Binding a mixed helix, loop and strand surface on an ABM domain protein

The site on this bacterial ABM domain-containing protein posed a problem of mixed chemistry. A helical stretch, a loop and a strand placed hydrophobic side chains next to charges, amides and exposed backbone. A binder to such a surface has to cover the nonpolar parts without leaving polar groups cut off from water and short of partners.

Target sequence: MATERKIGAFLEITMKVNESDRVAAASVYTKYRQPFLDTIAGAASKQLLVREEDVQVLHGFTSLAEAEGYLKSDLFNQDVVVELKPFFQAAPDIKIYSVVG

Starting minibinder, 92 residues: SAEEAEKEFKELVKKNLNNHLKKLLKEVKEKKLGDELAKKLIEKNKELFKEAVKIYRRTGGKNFLPVAQSLFKKWFESEQLIKKYAKEKAAQ

Predicted starting complex, target first:
């Protein structure tokens, strides 16, 4: 059985989105999920996490350097961010974690 | 080299900032929000570039995340400024 690439880092982008905008924001996530996985170096996973207070896109990468590479990419800066901006109720929180265990 | 790495950083940040500014200025023009707002956004863009370089140097060029977080926060503030002007224009 083929397994996914080993994940060495996670990028967490957390954003507050009003309930009435959640479906539209999720549509942006869905639109760009496969392009992320297909074109971004080291991209290994992408998930949309939801709770009452906020939503988070959880991105898995083979390395921390590749997570930083995504933040520099045109896909993130010109497409994803541009289409998500209408839904932000506060500045999004961005965190990167290296996988240790 | 360190000099080449910083040059590449500056080119990357400048490209992203200018592309974002172009989109902001297009919105200002389409909504007829005025030259004053346009000038504020242009000046904010220049200040943001300077801040990004300062953060890069303080982190030794090793960690792009603080730069990205600062840019994202400032971009959000620019969007809020546009919303403020649009709301004031609608109210006369």
């Amino acid at each position: 059985m083929a397994t996914e690439r080993k994940i060495g880092a996670f990028l967490e982008i957390t954003m507050k989105v009003n309930e009435s905008d959640r479906v539209a924001a999720a549509s942006v996530y869905t639109k760009y999920r496969q392009p992320f996985l297909d074109t971004i170096a080291g991209a290994a996973s992408k998930q949309l996490l939801v709770r009452e207070e906020d939503v988070q896109v959880l991105h898995g990468f083979t390395s921390l350097a590749e997570a930083e590479g995504y933040l520099k990419s045109d896909l993130f800066n010109q497409d994803v961010v541009v289409e998500l901006k209408p839904f932000f109720q506060a500045a999004p929180d961005i965190k990167i974690y290296s996988v240790v265990g | 080299s360190a000099e080449e790495a910083e040059k590449e950083f500056k080119e990357l940040v400048k490209k992203n900032l200018n592309n974002h500014l172009k989109k902001l200025l297009k919105e200002v023009k389409e909504k007829k929000l005025g030259d004053e707002l346009a000038k504020k956004l242009i000046e904010k863009n220049k200040e943001l570039f300077k801040e990004a370089v300062k953060i890069y140097r303080r982190t030794g060029g090793k960690n792009f995340l603080p730069v990205a977080q600062s840019l994202f926060k400032k971009w959000f503030e620019s969007e809020q400024l546009i919303k403020k002007y649009a709301k004031e224009k609608a109210a006369q």

Nothing here was measured; every structure and every effect on binding was predicted.

In the starting model, the binder's first helix lay along the helical part of the site, and its third helix reached across to the loop and strand. Each variant was made from the best design so far, called the template, and compared with it. Mutations, always in the binder, were carried forward only when a variant became the new template.

1. L65M and F76K changed two residues of the third helix. L65 had rested on target strand residues I94 and I96, and binder F76 had covered the target loop from F88 to A91. The pair was predicted to be a major setback. The variant could not be placed reliably on the target, so its contacts were unknown. Trading a ring for a charge probably cost nonpolar contact, although the more flexible methionine may have contributed.

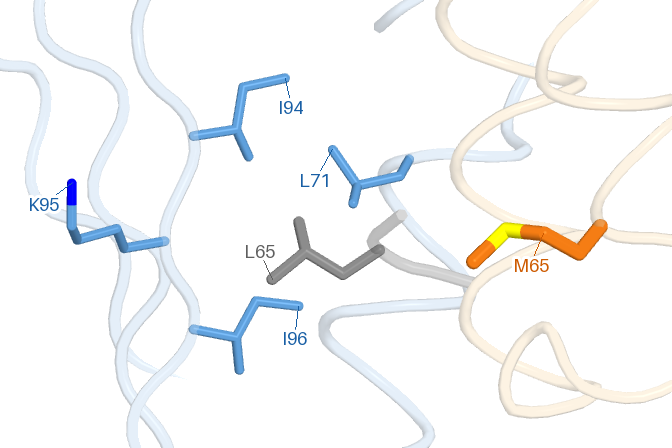
L65M near target L71, I94 and I96, with the variant laid onto the template's pose, the old side chain gray, the new one orange and target residues blue. Only one of the repeated predictions is pictured each time, with dashes for its possible hydrogen bonds; some don't hold up in repeat predictions, and the text doesn't count them.

2. K15Q replaced a first-helix lysine that had formed a salt bridge with target D74. With this mutation, recognition of the target was expected to deteriorate sharply. No dependable complex emerged. Glutamine can donate hydrogen bonds but carries no charge, which suggested that the attraction to the aspartate mattered.

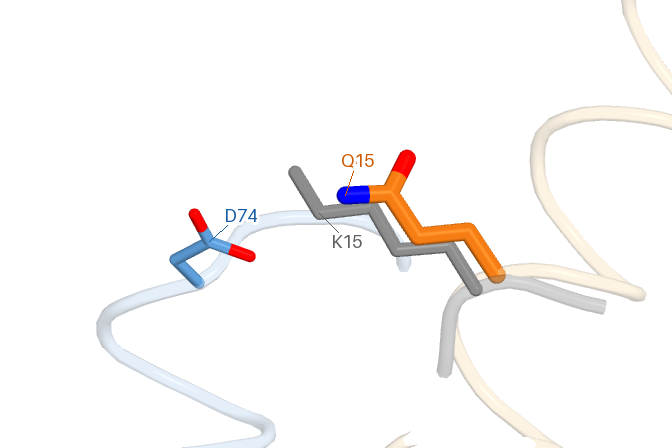
K15Q beside target D74.

3. N16A shortened a first-helix residue that had touched target N77, while N63V changed a loop residue that had only grazed target E68. Together they disfavored binding in the prediction, and the binder's position became uncertain. Losing the amide beside target N77 was a plausible cause, but valine might also have disturbed the binder's loop.

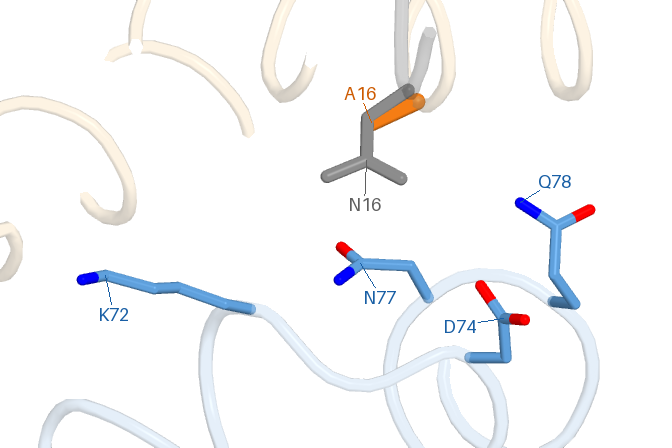
N16A with target K72, D74, N77 and Q78.

4. N16K, on its own, put a lysine where the binder's asparagine had met target N77. Predicted affinity was compromised. There was no trustworthy model of the new contacts, but the result suggested that a compact, neutral amide suited this polar patch better than a long, positively charged side chain.

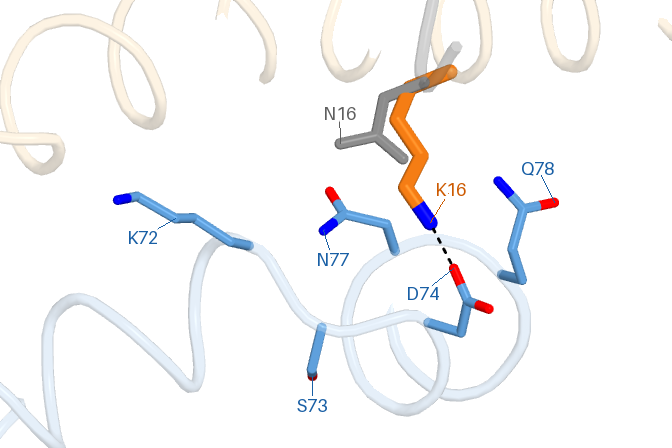
N16K among target K72, S73, D74, N77 and Q78.

5. F76M and E79D altered the binder's ring on the target's F88 to A91 loop and the third-helix glutamate that had paired with target K85. In computed binding, the advantage went to the template. The bound arrangement was unresolved. Methionine lacks a flat aromatic face and aspartate holds its charge on a shorter arm, so either change could have loosened the fit.

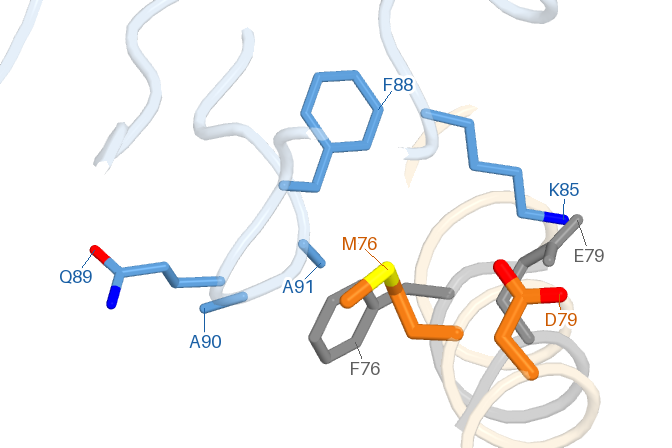
F76M and E79D with target K85 and F88 to A91.

6. F64A removed a third-helix ring that had lain against target E68, L71 and K72. Introduced into the template, it produced a large loss in predicted binding and left no convincing placement. Alanine was presumably too small to cover the target's leucine and the aliphatic stems of its two charged neighbors.

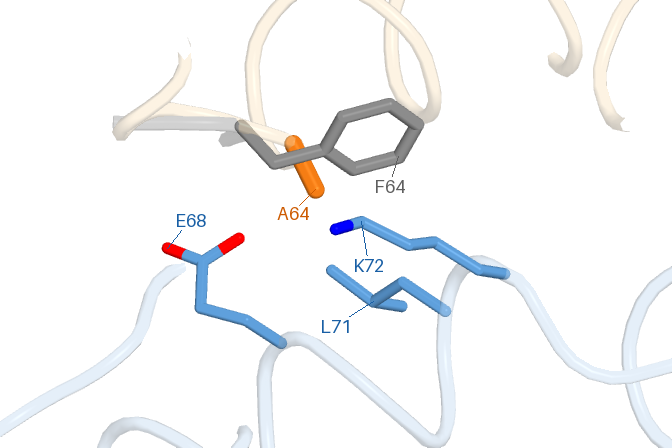
F64A opposite target E68, L71 and K72.

7. F76Y added a hydroxyl to the binder ring that had covered target F88, Q89, A90 and A91. The prediction was essentially a wash, and the starting design remained the template. Tyrosine kept those contacts and formed a hydrogen bond to the backbone of target Q89. That bond may only have repaid the cost of taking the hydroxyl out of water.

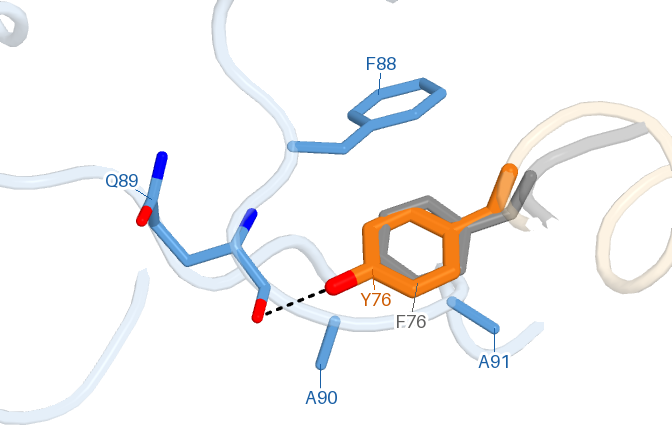
F76Y against target F88, Q89, A90 and A91.

8. H20A removed a first-helix histidine that had leaned on target K85, and A68M enlarged a third-helix alanine in faint contact with target L71 and I94. With both made, recognition was expected to deteriorate. The new contacts could not be established. One mutation might have left a gap and the other caused crowding, but their effects were not separated.

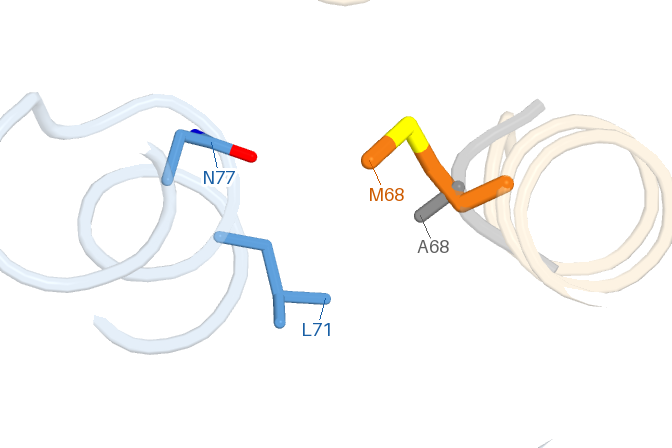
A68M near target L71 and N77.

9. L12E changed a first-helix leucine that had rested on target K72. Its companion, Q69R, replaced a third-helix glutamine that had touched target I94 and hydrogen-bonded to its backbone. The combination was computed to disfavor binding, with no well-defined complex. Glutamate near lysine might seem attractive, but leucine may have been covering the lysine's hydrocarbon stem, and arginine may have been too long to keep the backbone bond.

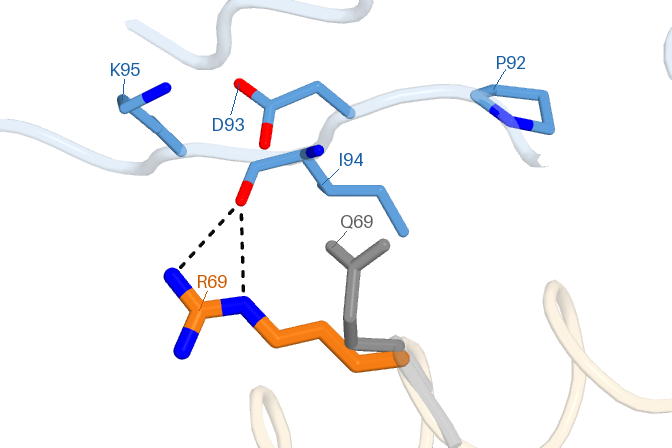
Q69R alongside target P92, D93, I94 and K95.

10. Q69V and E79R replaced the binder's hydrogen-bond partner for the target I94 backbone and its salt-bridge partner for target K85. Modelled affinity was severely compromised, and the binding geometry was left in doubt. Valine's side chain cannot hydrogen-bond, and arginine would tend to repel the lysine, so two polar links were probably lost together.

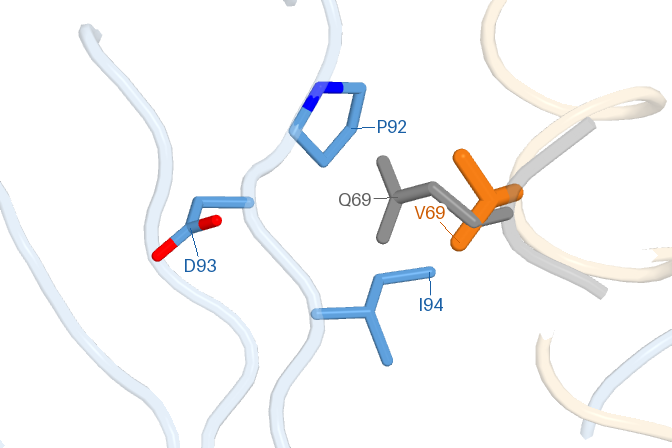
Q69V beside target P92, D93 and I94.

11. L12Q put an amide where leucine had met target K72, while Q69I put a hydrocarbon where glutamine had bonded to the backbone of target I94. In predicted binding, the template won by a wide margin. No reliable structure showed why, but each position had reversed its polarity, and either reversal could have mismatched the surface opposite.

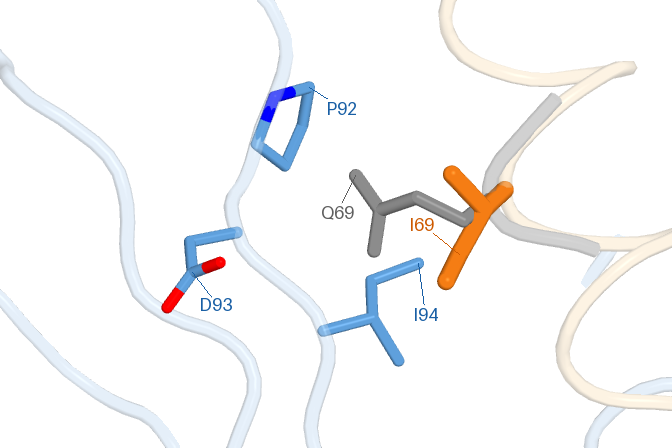
Q69I next to target P92, D93 and I94.

12. N16D placed a charge on the binder residue touching target N77, and F64Y added a hydroxyl to the ring against target E68, L71 and K72. In the template, the pair produced a steep loss in computed binding, with no credible bound model. Aspartate might have been repelled by nearby target D74, but this variant alone could not assign the loss to either mutation.

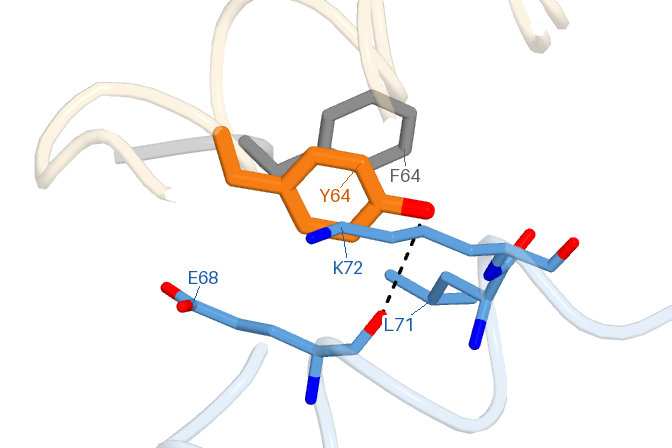
F64Y with target E68, L71 and K72.

13. Q69Y and F76E replaced the binder's glutamine at target I94 and its phenylalanine on the target's F88 to A91 loop. By prediction, this was a severe setback, and the interface could not be modelled with confidence. A carboxylate was probably a poor cover for the largely nonpolar loop, and a bulky tyrosine was unlikely to reproduce glutamine's hydrogen-bond geometry.

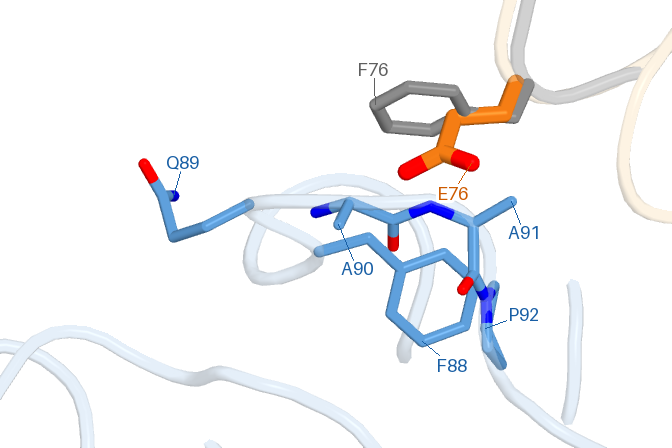
F76E near target F88 to P92, with the variant laid onto the template's pose.

14. A68L, alone, enlarged the binder alanine that had just brushed target L71 and I94. Recognition was predicted to deteriorate greatly. Although no firm placement was obtained, crowding was a reasonable inference. A light contact need not mean spare room, since a small residue may be what lets a helix approach closely.

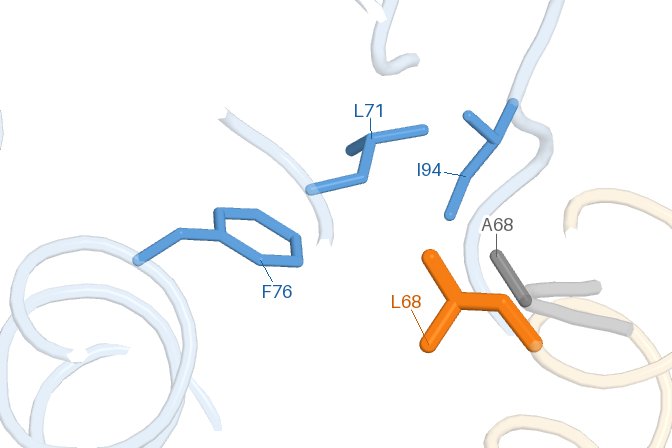
A68L facing target L71, F76 and I94.

15. Q69I removed the binder amide bonded to the target I94 backbone, and F72V shrank a third-helix ring nestled among target V81, F88, P92 and I94. These mutations strongly disfavored computed binding and left the contacts undetermined. A lost hydrogen bond and an underfilled hydrophobic patch were both possible causes. Both new residues were also beta-branched, a shape that helices tend to accommodate less readily.

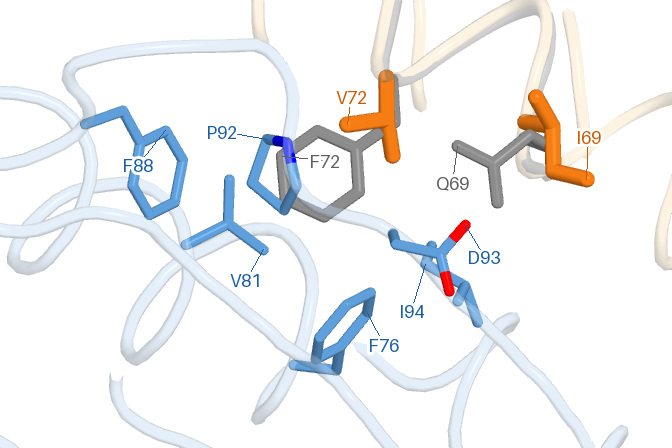
F72V and Q69I with target F76, V81, F88, P92 and I94, the variant laid onto the template's pose.

16. N19F put an aromatic ring in place of a first-helix asparagine that had touched target Q78. In predicted binding, the advantage went to the variant by a wide margin, and it became the template. F19 still lay against target Q78. Elsewhere, binder H20 gained a hydrogen bond to the backbone of target N77 and contact with target V81, while binder K83 bonded to the backbone of target P86. The broad ring probably covered the glutamine better and helped neighboring parts of the interface settle.

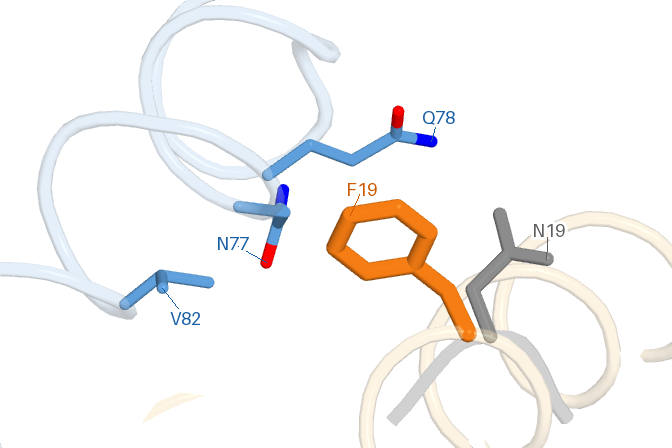
N19F with target N77, Q78 and V82.

17. L24Y and F64Y were made in the template carrying F19. There, first-helix L24 had scarcely reached target K85, and binder F64 had rested on target L71 and K72. The pair produced a gain in modelled binding and was carried forward. Y24 lay against target K85 and hydrogen-bonded to it, and binder H20 also gained contact with that lysine. Y64 kept the old contacts and added packing and a backbone hydrogen bond with target E68. Both tyrosines plausibly helped, but neither was tested alone. The loss in variant 12, which also contained F64Y, may therefore have reflected N16D or the different template.

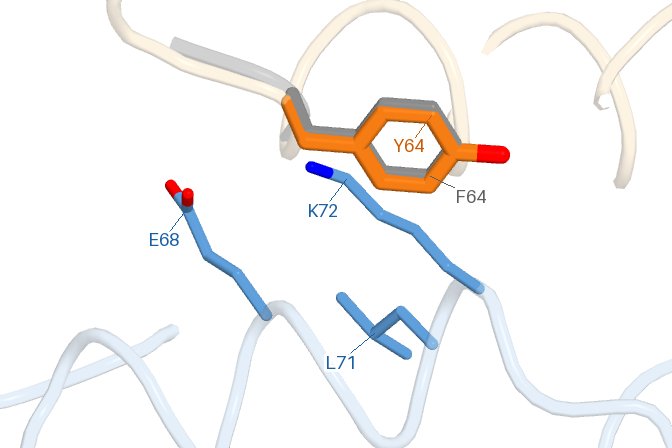
F64Y beside target E68, L71 and K72.

18. L48A and F72L were made in the template carrying F19, Y24 and Y64. L48, in the second helix, had made no lasting contact with the target, whereas binder F72 had touched target I13, F76, V81, F88, P92 and I94. The pair was predicted to be an improvement and was kept. L72 retained target F76, V81, P92 and I94 but gave up I13 and F88. Meanwhile, binder A68 settled against target L71, and binder K73 reached target A91. The smaller leucine may have let the third helix sit closer, though an indirect effect of L48A could not be excluded.

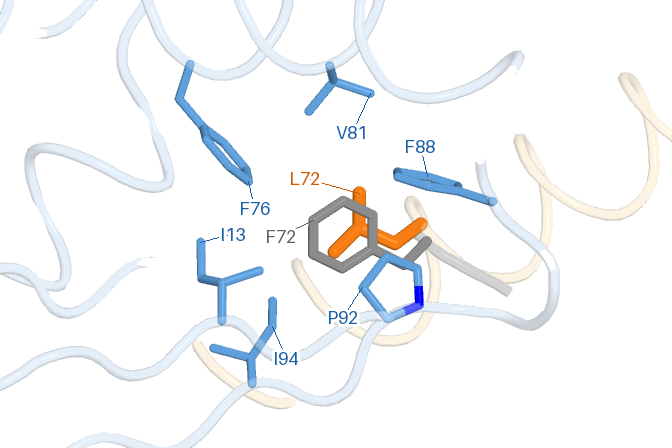
F72L among target I13, F76, V81, F88, P92 and I94.

Variant 18 was the best design overall. It carried N19F, L24Y, L48A, F64Y and F72L, had a confidently modelled interface, and was predicted to bind far better than the starting design.

Final sequence: SAEEAEKEFKELVKKNLNFHLKKYLKEVKEKKLGDELAKKLIEKNKEAFKEAVKIYRRTGGKNYLPVAQSLLKKWFESEQLIKKYAKEKAAQ

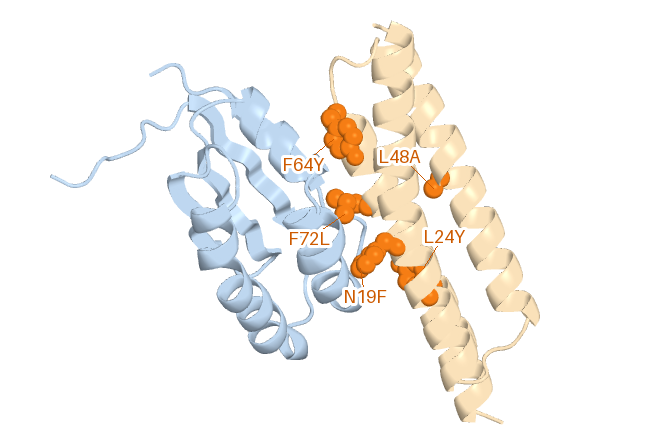
The whole final complex, with the target pale blue, the binder pale orange and the side chains that differ from the start as orange spheres.

Along the binder's first helix, the predictions favored polar partners combined with aromatic cover. Single mutations supported a positive charge at position 15 for target D74, asparagine over lysine at 16 for target N77, and phenylalanine at 19 over target Q78. The best design also kept L12 against target K72 and surrounded target K85 with binder H20, Y24 and E79, although these positions were changed only in pairs.

Along the third helix, the predictions favored a ring at binder position 64 against target L71 and K72, a small residue at 68, and phenylalanine or tyrosine at 76 over the target loop. On the less direct evidence of paired mutations, they also favored leucines at 65 and 72 for the hydrophobic surface around target I94, and glutamine at 69 to hydrogen-bond to the target backbone. The changes to avoid were neutralizing binder position 15, stripping the ring from 64 and adding bulk at 68, and probably also placing a charge at 16 or 76, replacing the amide at 69, and shortening or reversing the charged side chain at 79.